A walk along a two-helix binder for a mussel C1q domain

The target is a C1q domain-containing protein from the mussel Mytilus, possibly one domain of a longer chain. The binder is a minibinder, two helices joined by a short loop. Every structure and every outcome here is computed; no laboratory affinity measurement supports any of them.

Target sequence: MPAFTASLSSAQNINANDVVTFDKVWTKNGNHYDPNTGIFQAPREGLYHVSTTVMSASGKNVFVHIWQNENKTVALYPGPGYSEATANMVLHLKKGDKVTVRGGDNPDLFSSSENYCLFSAYLIA

Starting binder sequence: SRREELKAFVRVQLKQYRKQKSNVKKLLRENPDLSEEEVRNLKRAIKSIETQIAVIEAILEAI

Computed backbone of the complex, before any changes:
């Protein structure tokens, strides 16, 4: 069963459309999530549960989307000042489809060893 | 089994959100320089995390 859960180990500022690299892997089955690129690639077609949580820093904005390949799916826009947003999606992925979290603007993601930002996916069916 | 593998991954996700809740509470408690808006946002974040935990618990129970 393809699966992973990862977090950001430190704050990350990225450009619009850049991939957020959730670098700290907590659990996985297979090597379908690459913590160096932030890309999950579906090894087979099916329905996947996909979730992410993001938090903004003091005085900073976060605006990101979950992407399937080159298409935006859902936005997360908690606003500034330690605001949190979480999205849960069920996505139909084809074999080789990529799922990422990417900047919608120049976001300042807040995190630390306390793991405030999370990214997770697993095959349901 | 596939079902037991799925439960195991969902339990890790649940542990992560429970830890996140604890860490957000700690951030709120230990930072005296938070603005009124930041305090409200962190309290709202705790409520959001509690909701996420309840969703994950329901998923785990349904598996």
């Amino acid at each position: 069963m393809p699966a992973f859960t990862a977090s950001l180990s430190s704050a990350q500022n990225i450009n619009a459309n850049d991939v957020v690299t959730f670098d700290k892997v907590w659990t996985k089955n297979g090597n379908h999530y690459d913590p160096n690129t932030g890309i999950f690639q579906a090894p087979r077609e099916g329905l996947y549960h996909v979730s992410t949580t993001v938090m903004s820093a003091s005085g900073k904005n976060v605006f990101v989307h979950i992407w399937q390949n080159e298409n935006k799916t859902v936005a997360l826009y908690p606003g500034p000042g330690y605001s949190e947003a979480t999205a849960n999606m069920v996505l139909h992925l084809k074999k080789g489809d990529k799922v990422t979290v990417r900047g919608g603007d120049n976001p300042d993601l807040f995190s630390s060893s306390e793991n405030y930002c999370l990214f997770s996916a697993y095959l349901i069916a | 089994s596939r079902r037991e593998e799925l439960k195991a991954f969902v339990r890790v996700q649940l542990k992560q959100y429970r830890k996140q809740k604890s860490n957000v509470k700690k951030l709120l408690r230990e930072n005296p320089d938070l603005s009124e808006e930041e305090v409200r946002n962190l309290k709202r974040a705790i409520k959001s995390i509690e909701t996420q935990i309840a969703v994950i618990e329901a998923i785990l129970e349904a598996i």

In the starting model, helix 1 lies across target strands. Near its beginning, the binder's Leu6 and Val10 rest on the target's Tyr122, and Phe9 sits among Met1, Ala3, Thr27, Lys28 and Asn29. Midway, Gln13 hydrogen-bonds to Ser51, Tyr17 meets Thr53 and Leu118, and Gln20 hydrogen-bonds to the backbone of Tyr116. Further on, Leu27 touches Tyr82, Phe110 and Tyr116. Leu34, in the loop, and Leu42, in helix 2, also cover Tyr82, while Glu38, Asn41, Ser48 and Gln52 add polar contacts. Arg2 lies close to the target's Arg44, a pairing of like charges. This design is the first reference, and each candidate is compared with the reference of its moment.

The first candidate carries Leu6Met/Gln13Asn. As a variant of the reference, it is predicted to be a far weaker binder, so the reference stays. Leu6 had rested on Met1 and Tyr122, and Gln13 had hydrogen-bonded to Ser51; the new side chains have no dependable placement. Asparagine is shorter than glutamine and may not reach Ser51 as well, but the swaps came together and cannot be judged apart.

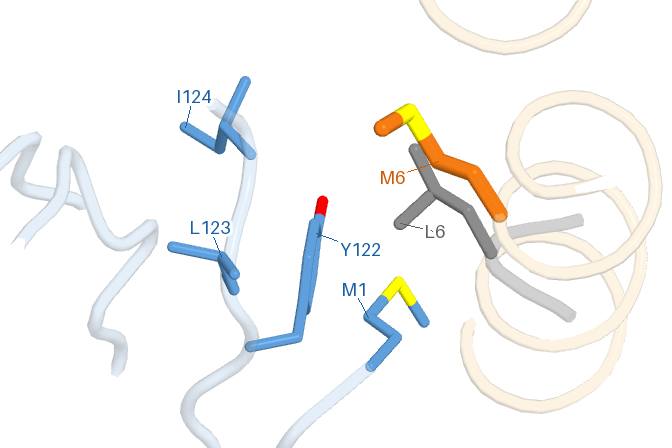
Leu6Met beside the target's Met1 and Tyr122, with the old side chain in gray, the new one in orange and the target's residues in blue. The close-ups each come from a single predicted structure, whose polar contacts are dashed; the description keeps to bonds found in a majority of the models.

Next comes Leu6Tyr/Phe9Leu/Leu34Val. If the binder takes on these swaps, its engagement with the target will likely be badly impaired, and the reference is kept. Phe9 had filled the area around Met1, Ala3 and Thr27, and Leu34 had covered Tyr82. Leucine lacks phenylalanine's aromatic ring, which may matter, but the model is too uncertain to show new contacts or to single out one swap.

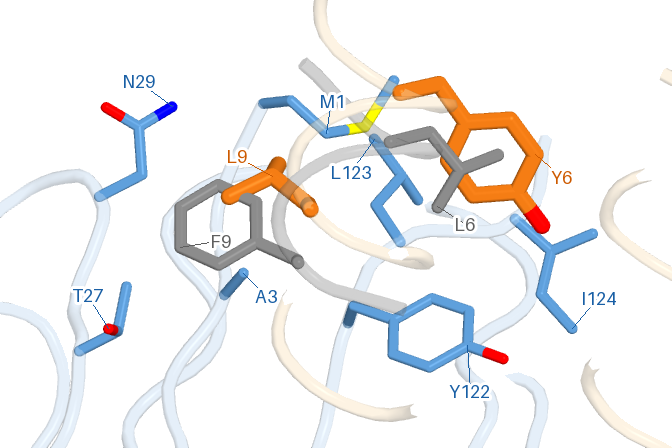
Leu6Tyr and Phe9Leu near the target's Met1, Ala3, Thr27, Asn29 and Tyr122.

The following candidate has one swap in helix 2, Glu38Leu. Carrying it, the binder is expected to form a weaker interaction than the reference does, so it is set aside. Leu38 still touches Gly81 and Tyr82, but the hydrogen bond from Glu38 to Ser58 is gone, and Leu27 elsewhere loses its contact with Tyr116. A likely reason is that leucine, being nonpolar, cannot replace the polar link to Ser58.

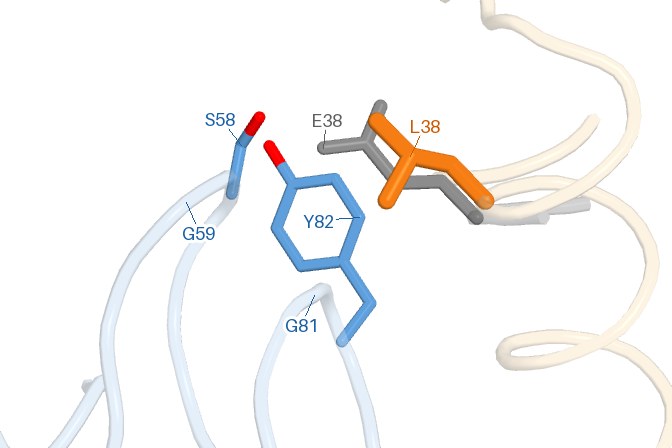
Glu38Leu with the target's Ser58, Gly81 and Tyr82.

Back in helix 1, a candidate combines Val10Ile/Gln13Arg. The computed comparison suggests that the pair, versus the reference, greatly loosens binding, and the reference remains. Val10 had sat against Tyr122 and Gln13 had bonded to Ser51; where their replacements go is unclear. Arginine is larger than glutamine and brings a positive charge, which may suit the spot poorly, though isoleucine could share the blame.

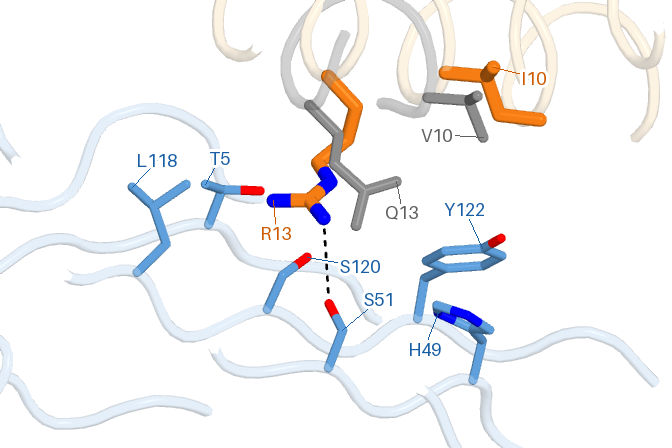
Val10Ile and Gln13Arg near the target's Ser51, Ser120 and Tyr122.

Another candidate pairs the two ends of the binder, Leu6Gln/Ile59Phe. Against the target, this form is predicted to perform far worse than the reference, which is retained. Leu6 had touched Met1 and Tyr122, while Ile59, in helix 2, had made only slight contact with His49 and Tyr122. Polar glutamine probably fits a greasy contact less well than leucine, but no reliable pose tests that, and the phenylalanine may contribute.

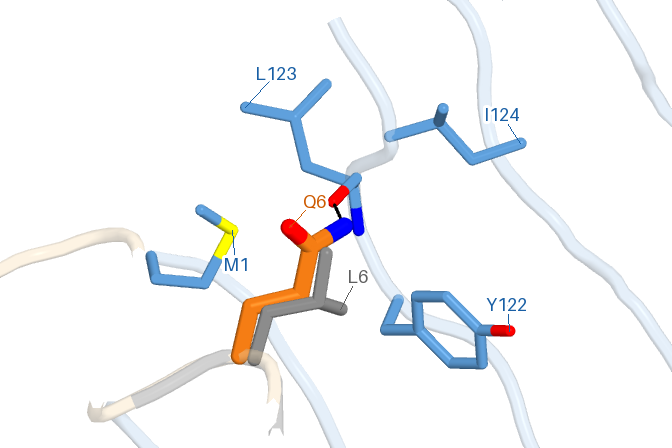
Leu6Gln beside the target's Met1 and Tyr122.

Then come Arg2His/Leu34Glu/Ala45Glu. If these are engineered into the binder, the target is expected to find it a much looser partner, so the reference does not change. Arg2 had been near Arg44, Leu34 on Tyr82, and Ala45 against the target's Glu84. Glu45 would put a negative charge near Glu84's own, a plausible source of repulsion, but the trial does not separate the three swaps.

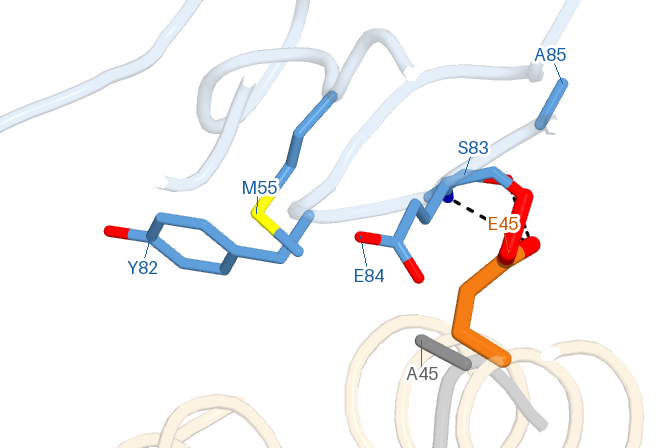
Ala45Glu near the target's Tyr82, Ser83 and Glu84.

The next candidate holds Val10Trp/Gln13Asn. As a variant of the reference, it is predicted to be a far weaker binder and is not carried forward. The old contacts are Val10 on Tyr122 and Gln13 with Ser51; the new ones cannot be read with confidence. Tryptophan is much bulkier than valine and may crowd this stretch, although Asn13 changes at the same time.

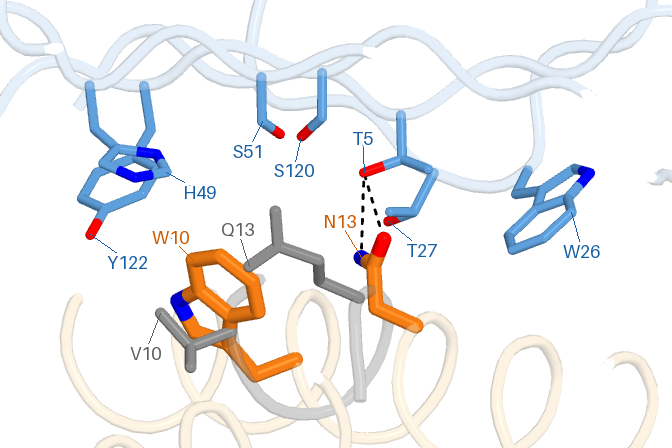
Val10Trp and Gln13Asn with the target's Trp26, Ser51, Ser120 and Tyr122.

Asn13 appears again in Gln13Asn/Leu42Pro. If the binder takes on this pair, its engagement will likely be severely impaired, and the reference holds. Leu42 had covered Tyr82 from helix 2. Proline tends to disrupt the middle of a helix, so it may disturb more than its own contact, but the effect of Asn13 cannot be subtracted.

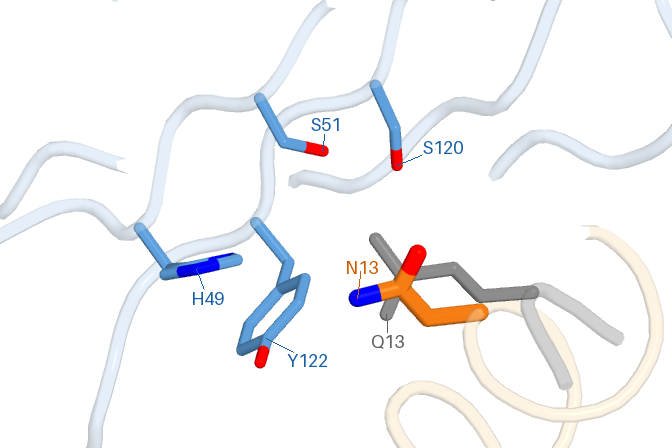
Gln13Asn with the target's Ser51, Ser120 and Tyr122.

Now position 13 receives an acid, in Gln13Glu/Asn31Asp. Carrying both swaps, the binder is predicted to form a stronger interaction than the reference does, and it becomes the new reference. Glu13 keeps the hydrogen bond to Ser51, adds one to Tyr122 and touches Ser120. Asp31, in the loop, only grazes Tyr82, where Asn31 had no lasting contact. Arg2 and Glu5 now reach Met1 and Val12 reaches Trp26, while Tyr17 loses its hydrogen bond to Thr53 and the backbone of Asn23 loses its bond to Tyr116. Glutamate's negative charge probably suits the polar hydroxyl groups around position 13, though Asp31 may also help.

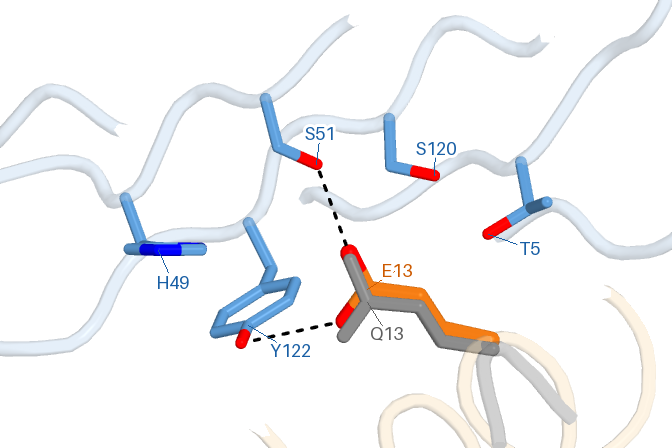
Gln13Glu with the target's Ser51, Ser120 and Tyr122.

On this reference, a candidate tests Tyr17Trp alone. The modelled complex suggests that the swap greatly loosens binding, so it is dropped. Tyr17 had rested on Thr53 and Leu118; Trp17 touches Thr53 and Thr86 instead. Glu13 gains hydrogen bonds to Thr5 and Ser120, but Val10 leaves Tyr122 and Arg2 leaves Met1. The larger tryptophan may not fit where tyrosine did, and the gains do not appear to compensate.

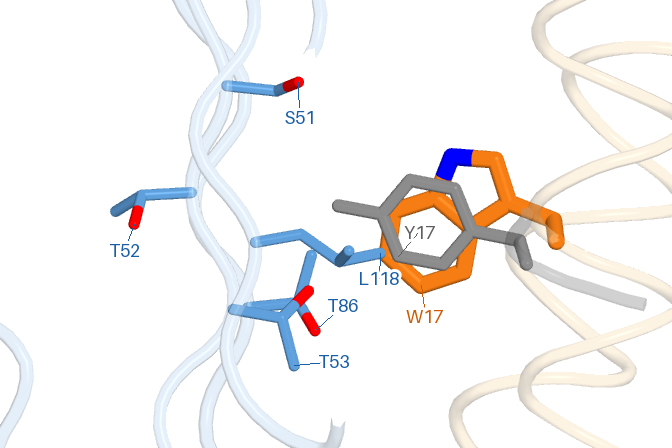
Tyr17Trp near the target's Thr53, Thr86 and Leu118.

In helix 2, the single swap is Leu42Phe. Against the target, this form is predicted to perform far worse than the reference, which stays in place. Leu42 had lain on Tyr82; Phe42 has no trustworthy position. Phenylalanine is also nonpolar, so its larger size is the likelier problem.

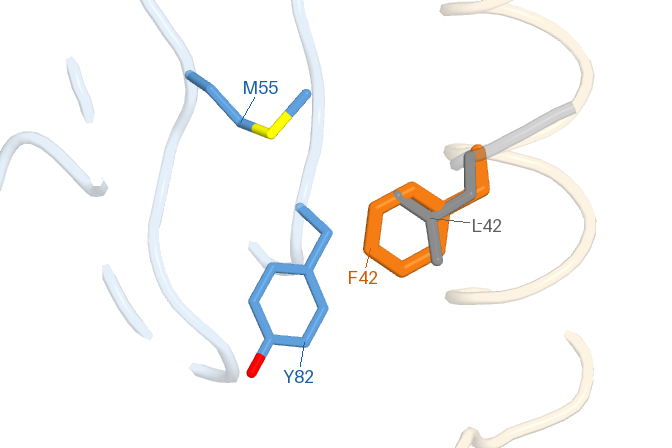
Leu42Phe near the target's Met55 and Tyr82.

The loop is revisited with Asp31Ile. If this swap is engineered in, the target is expected to find the binder a looser partner, and Asp31 is retained. Ile31 actually makes firmer contact with Tyr82 than Asp31 did. Tyr17 also regains its bond to Thr53 and Val24 meets Met55, but Val12 loses Trp26, Glu13 loses its touch on Ser120, and Leu27 loses Tyr82. These mixed changes do not clearly explain the result; one more local contact is not enough to predict a gain.

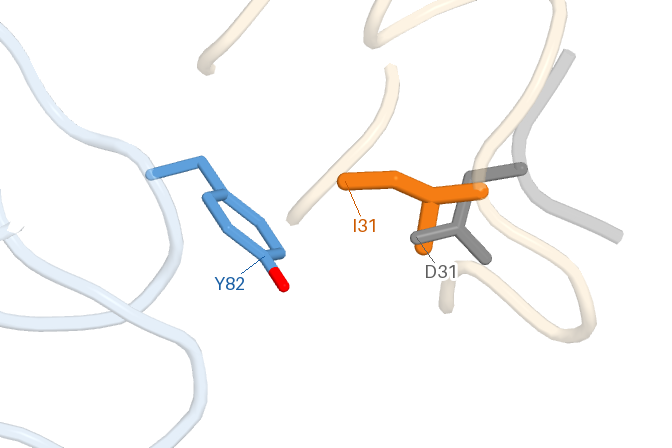
Asp31Ile beside the target's Tyr82.

Next, helix 1 takes Phe9His. As a variant of the reference, it is predicted to be a far stronger binder, and it becomes the new reference. Phe9 had touched Met1, Ala3, Thr27, Lys28 and Asn29. His9 keeps Ala3, Lys28 and Asn29, gives up Met1, and makes a hydrogen bond to Thr27. Glu13 also gains a bond to Ser120 and contact with Tyr122, while Glu5 leaves Met1. Histidine is both aromatic and polar, which probably suits this mixed surface.

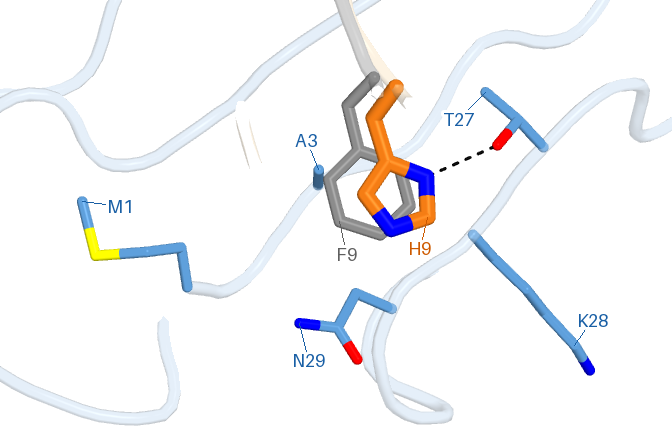
Phe9His among the target's Met1, Ala3, Thr27, Lys28 and Asn29.

A further candidate joins Glu13Lys/Tyr17Phe. If the binder takes on this pair, its engagement will likely be greatly impaired, so the reference is unchanged. Glu13 had hydrogen-bonded to Ser51, Ser120 and Tyr122, and Tyr17 had rested on Thr53 and Leu118. Lysine reverses the charge at position 13, a plausible reason for the loss, but Phe17 also removes a hydroxyl, and the pose is too unsure to divide the effect.

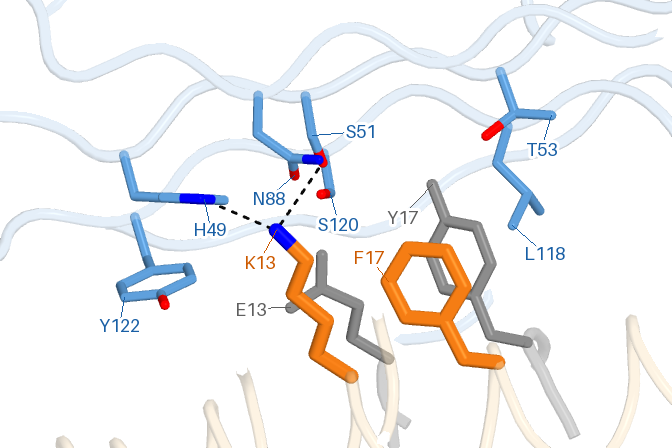
Glu13Lys and Tyr17Phe near the target's Ser51, Thr53, Leu118, Ser120 and Tyr122.

Helix 2 then receives Asn41Met. Carrying it, the binder is expected to form a far weaker interaction than the reference does, and Asn41 stays. Its side chain had hydrogen-bonded to the backbone of Pro80 and Gly81 and to Ser83. No new contacts can be assigned to Met41, but its nonpolar side chain is unlikely to replace those bonds.

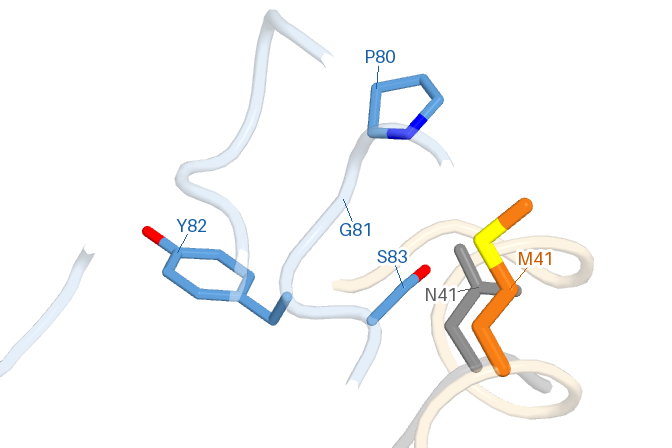
Asn41Met with the target's Pro80, Gly81 and Ser83.

Tyr17Met/Gln20Asn changes neighboring turns of helix 1. The modelled complex suggests that the pair greatly loosens binding, and the reference persists. Met17 finds no lasting contact in place of Thr53 and Leu118. Asn20 skims Asn115, Tyr116 and Leu118 without Gln20's hydrogen bond to the backbone of Tyr116, and Glu13 loses its interactions with Ser120 and its contact with Tyr122. Methionine has no aromatic ring, which may cost the middle of the helix its hold, but Asn20 could contribute.

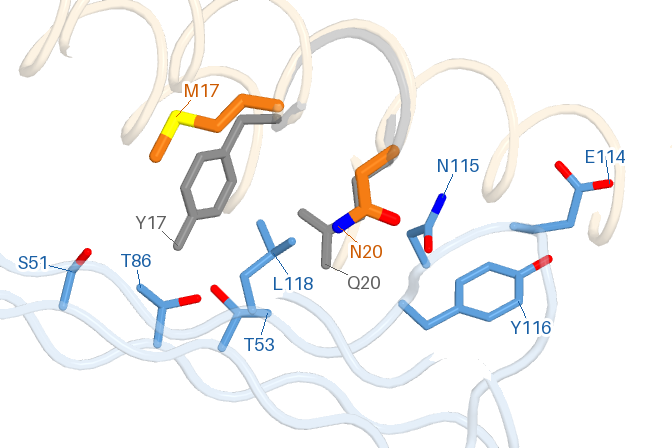
Tyr17Met and Gln20Asn near the target's Thr53, Tyr116 and Leu118.

Position 20 changes again in Gln20Ile/Thr51Ser/Ile56Val. Against the target, this form is predicted to perform better than the reference, and it is carried forward. Ile20 gives up the bond to the backbone of Tyr116 but lies against Tyr116 and Leu118. Tyr17 regains its bond to Thr53, while Glu5 loses one to Asn29 and Glu13 one to Ser120. Ser51 and Val56, in helix 2, have no steady contact, as before the swaps. Nonpolar isoleucine probably suits Tyr116 and Leu118, though the other swaps cannot be ruled out as contributors.

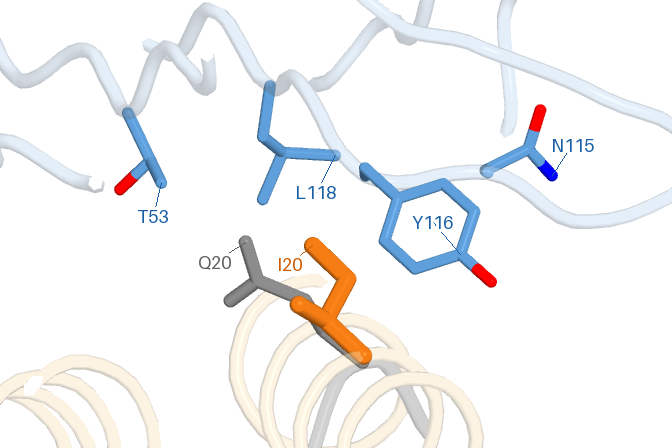
Gln20Ile near the target's Thr53, Tyr116 and Leu118.

This last candidate is the overall best, and it is predicted to bind far more strongly than the starting design. It differs from the start by Phe9His, Gln13Glu, Gln20Ile, Asn31Asp, Thr51Ser and Ile56Val.

Final binder sequence: SRREELKAHVRVELKQYRKIKSNVKKLLREDPDLSEEEVRNLKRAIKSIESQIAVVEAILEAI

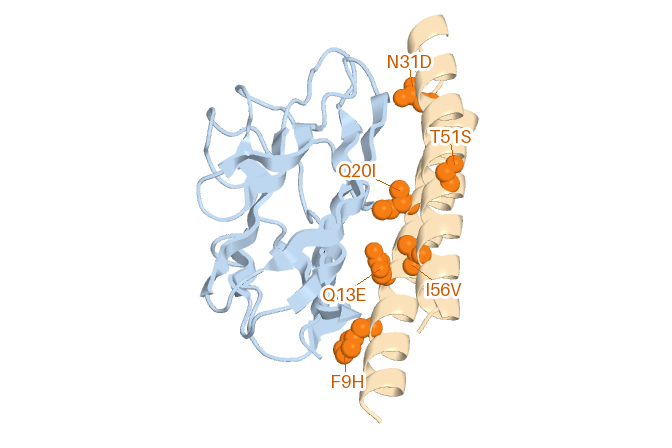
The whole final complex, with the target in pale blue, the binder in pale orange and the side chains that differ from the start as orange spheres.

What does this target want from a binder? The predictions favor a helix 1 that matches greasy and polar patches in turn. Position 9 favors histidine, aromatic yet able to hydrogen-bond to Thr27. Position 13 favors glutamate beside Ser51, Ser120 and Tyr122; candidates with asparagine, arginine or lysine there all fare badly, though always alongside other swaps. Position 17 favors tyrosine: tryptophan fails alone, while phenylalanine and methionine fail only in combinations. Position 20 seems to favor a nonpolar side chain against Tyr116 and Leu118, with some doubt because other swaps came with it. Leu6 and Val10 are best left on Tyr122, although no trial isolates them.

In helix 2, the predictions favor keeping polar Glu38 for Ser58, polar Asn41 for the Pro80 to Ser83 stretch, and leucine at 42 on Tyr82. It seems wise to avoid nonpolar replacements at 38 and 41, a bulkier ring at 42, and, more tentatively, added negative charge at 45 near Glu84. In the loop, aspartate is favored over isoleucine at 31, for reasons the contacts leave open.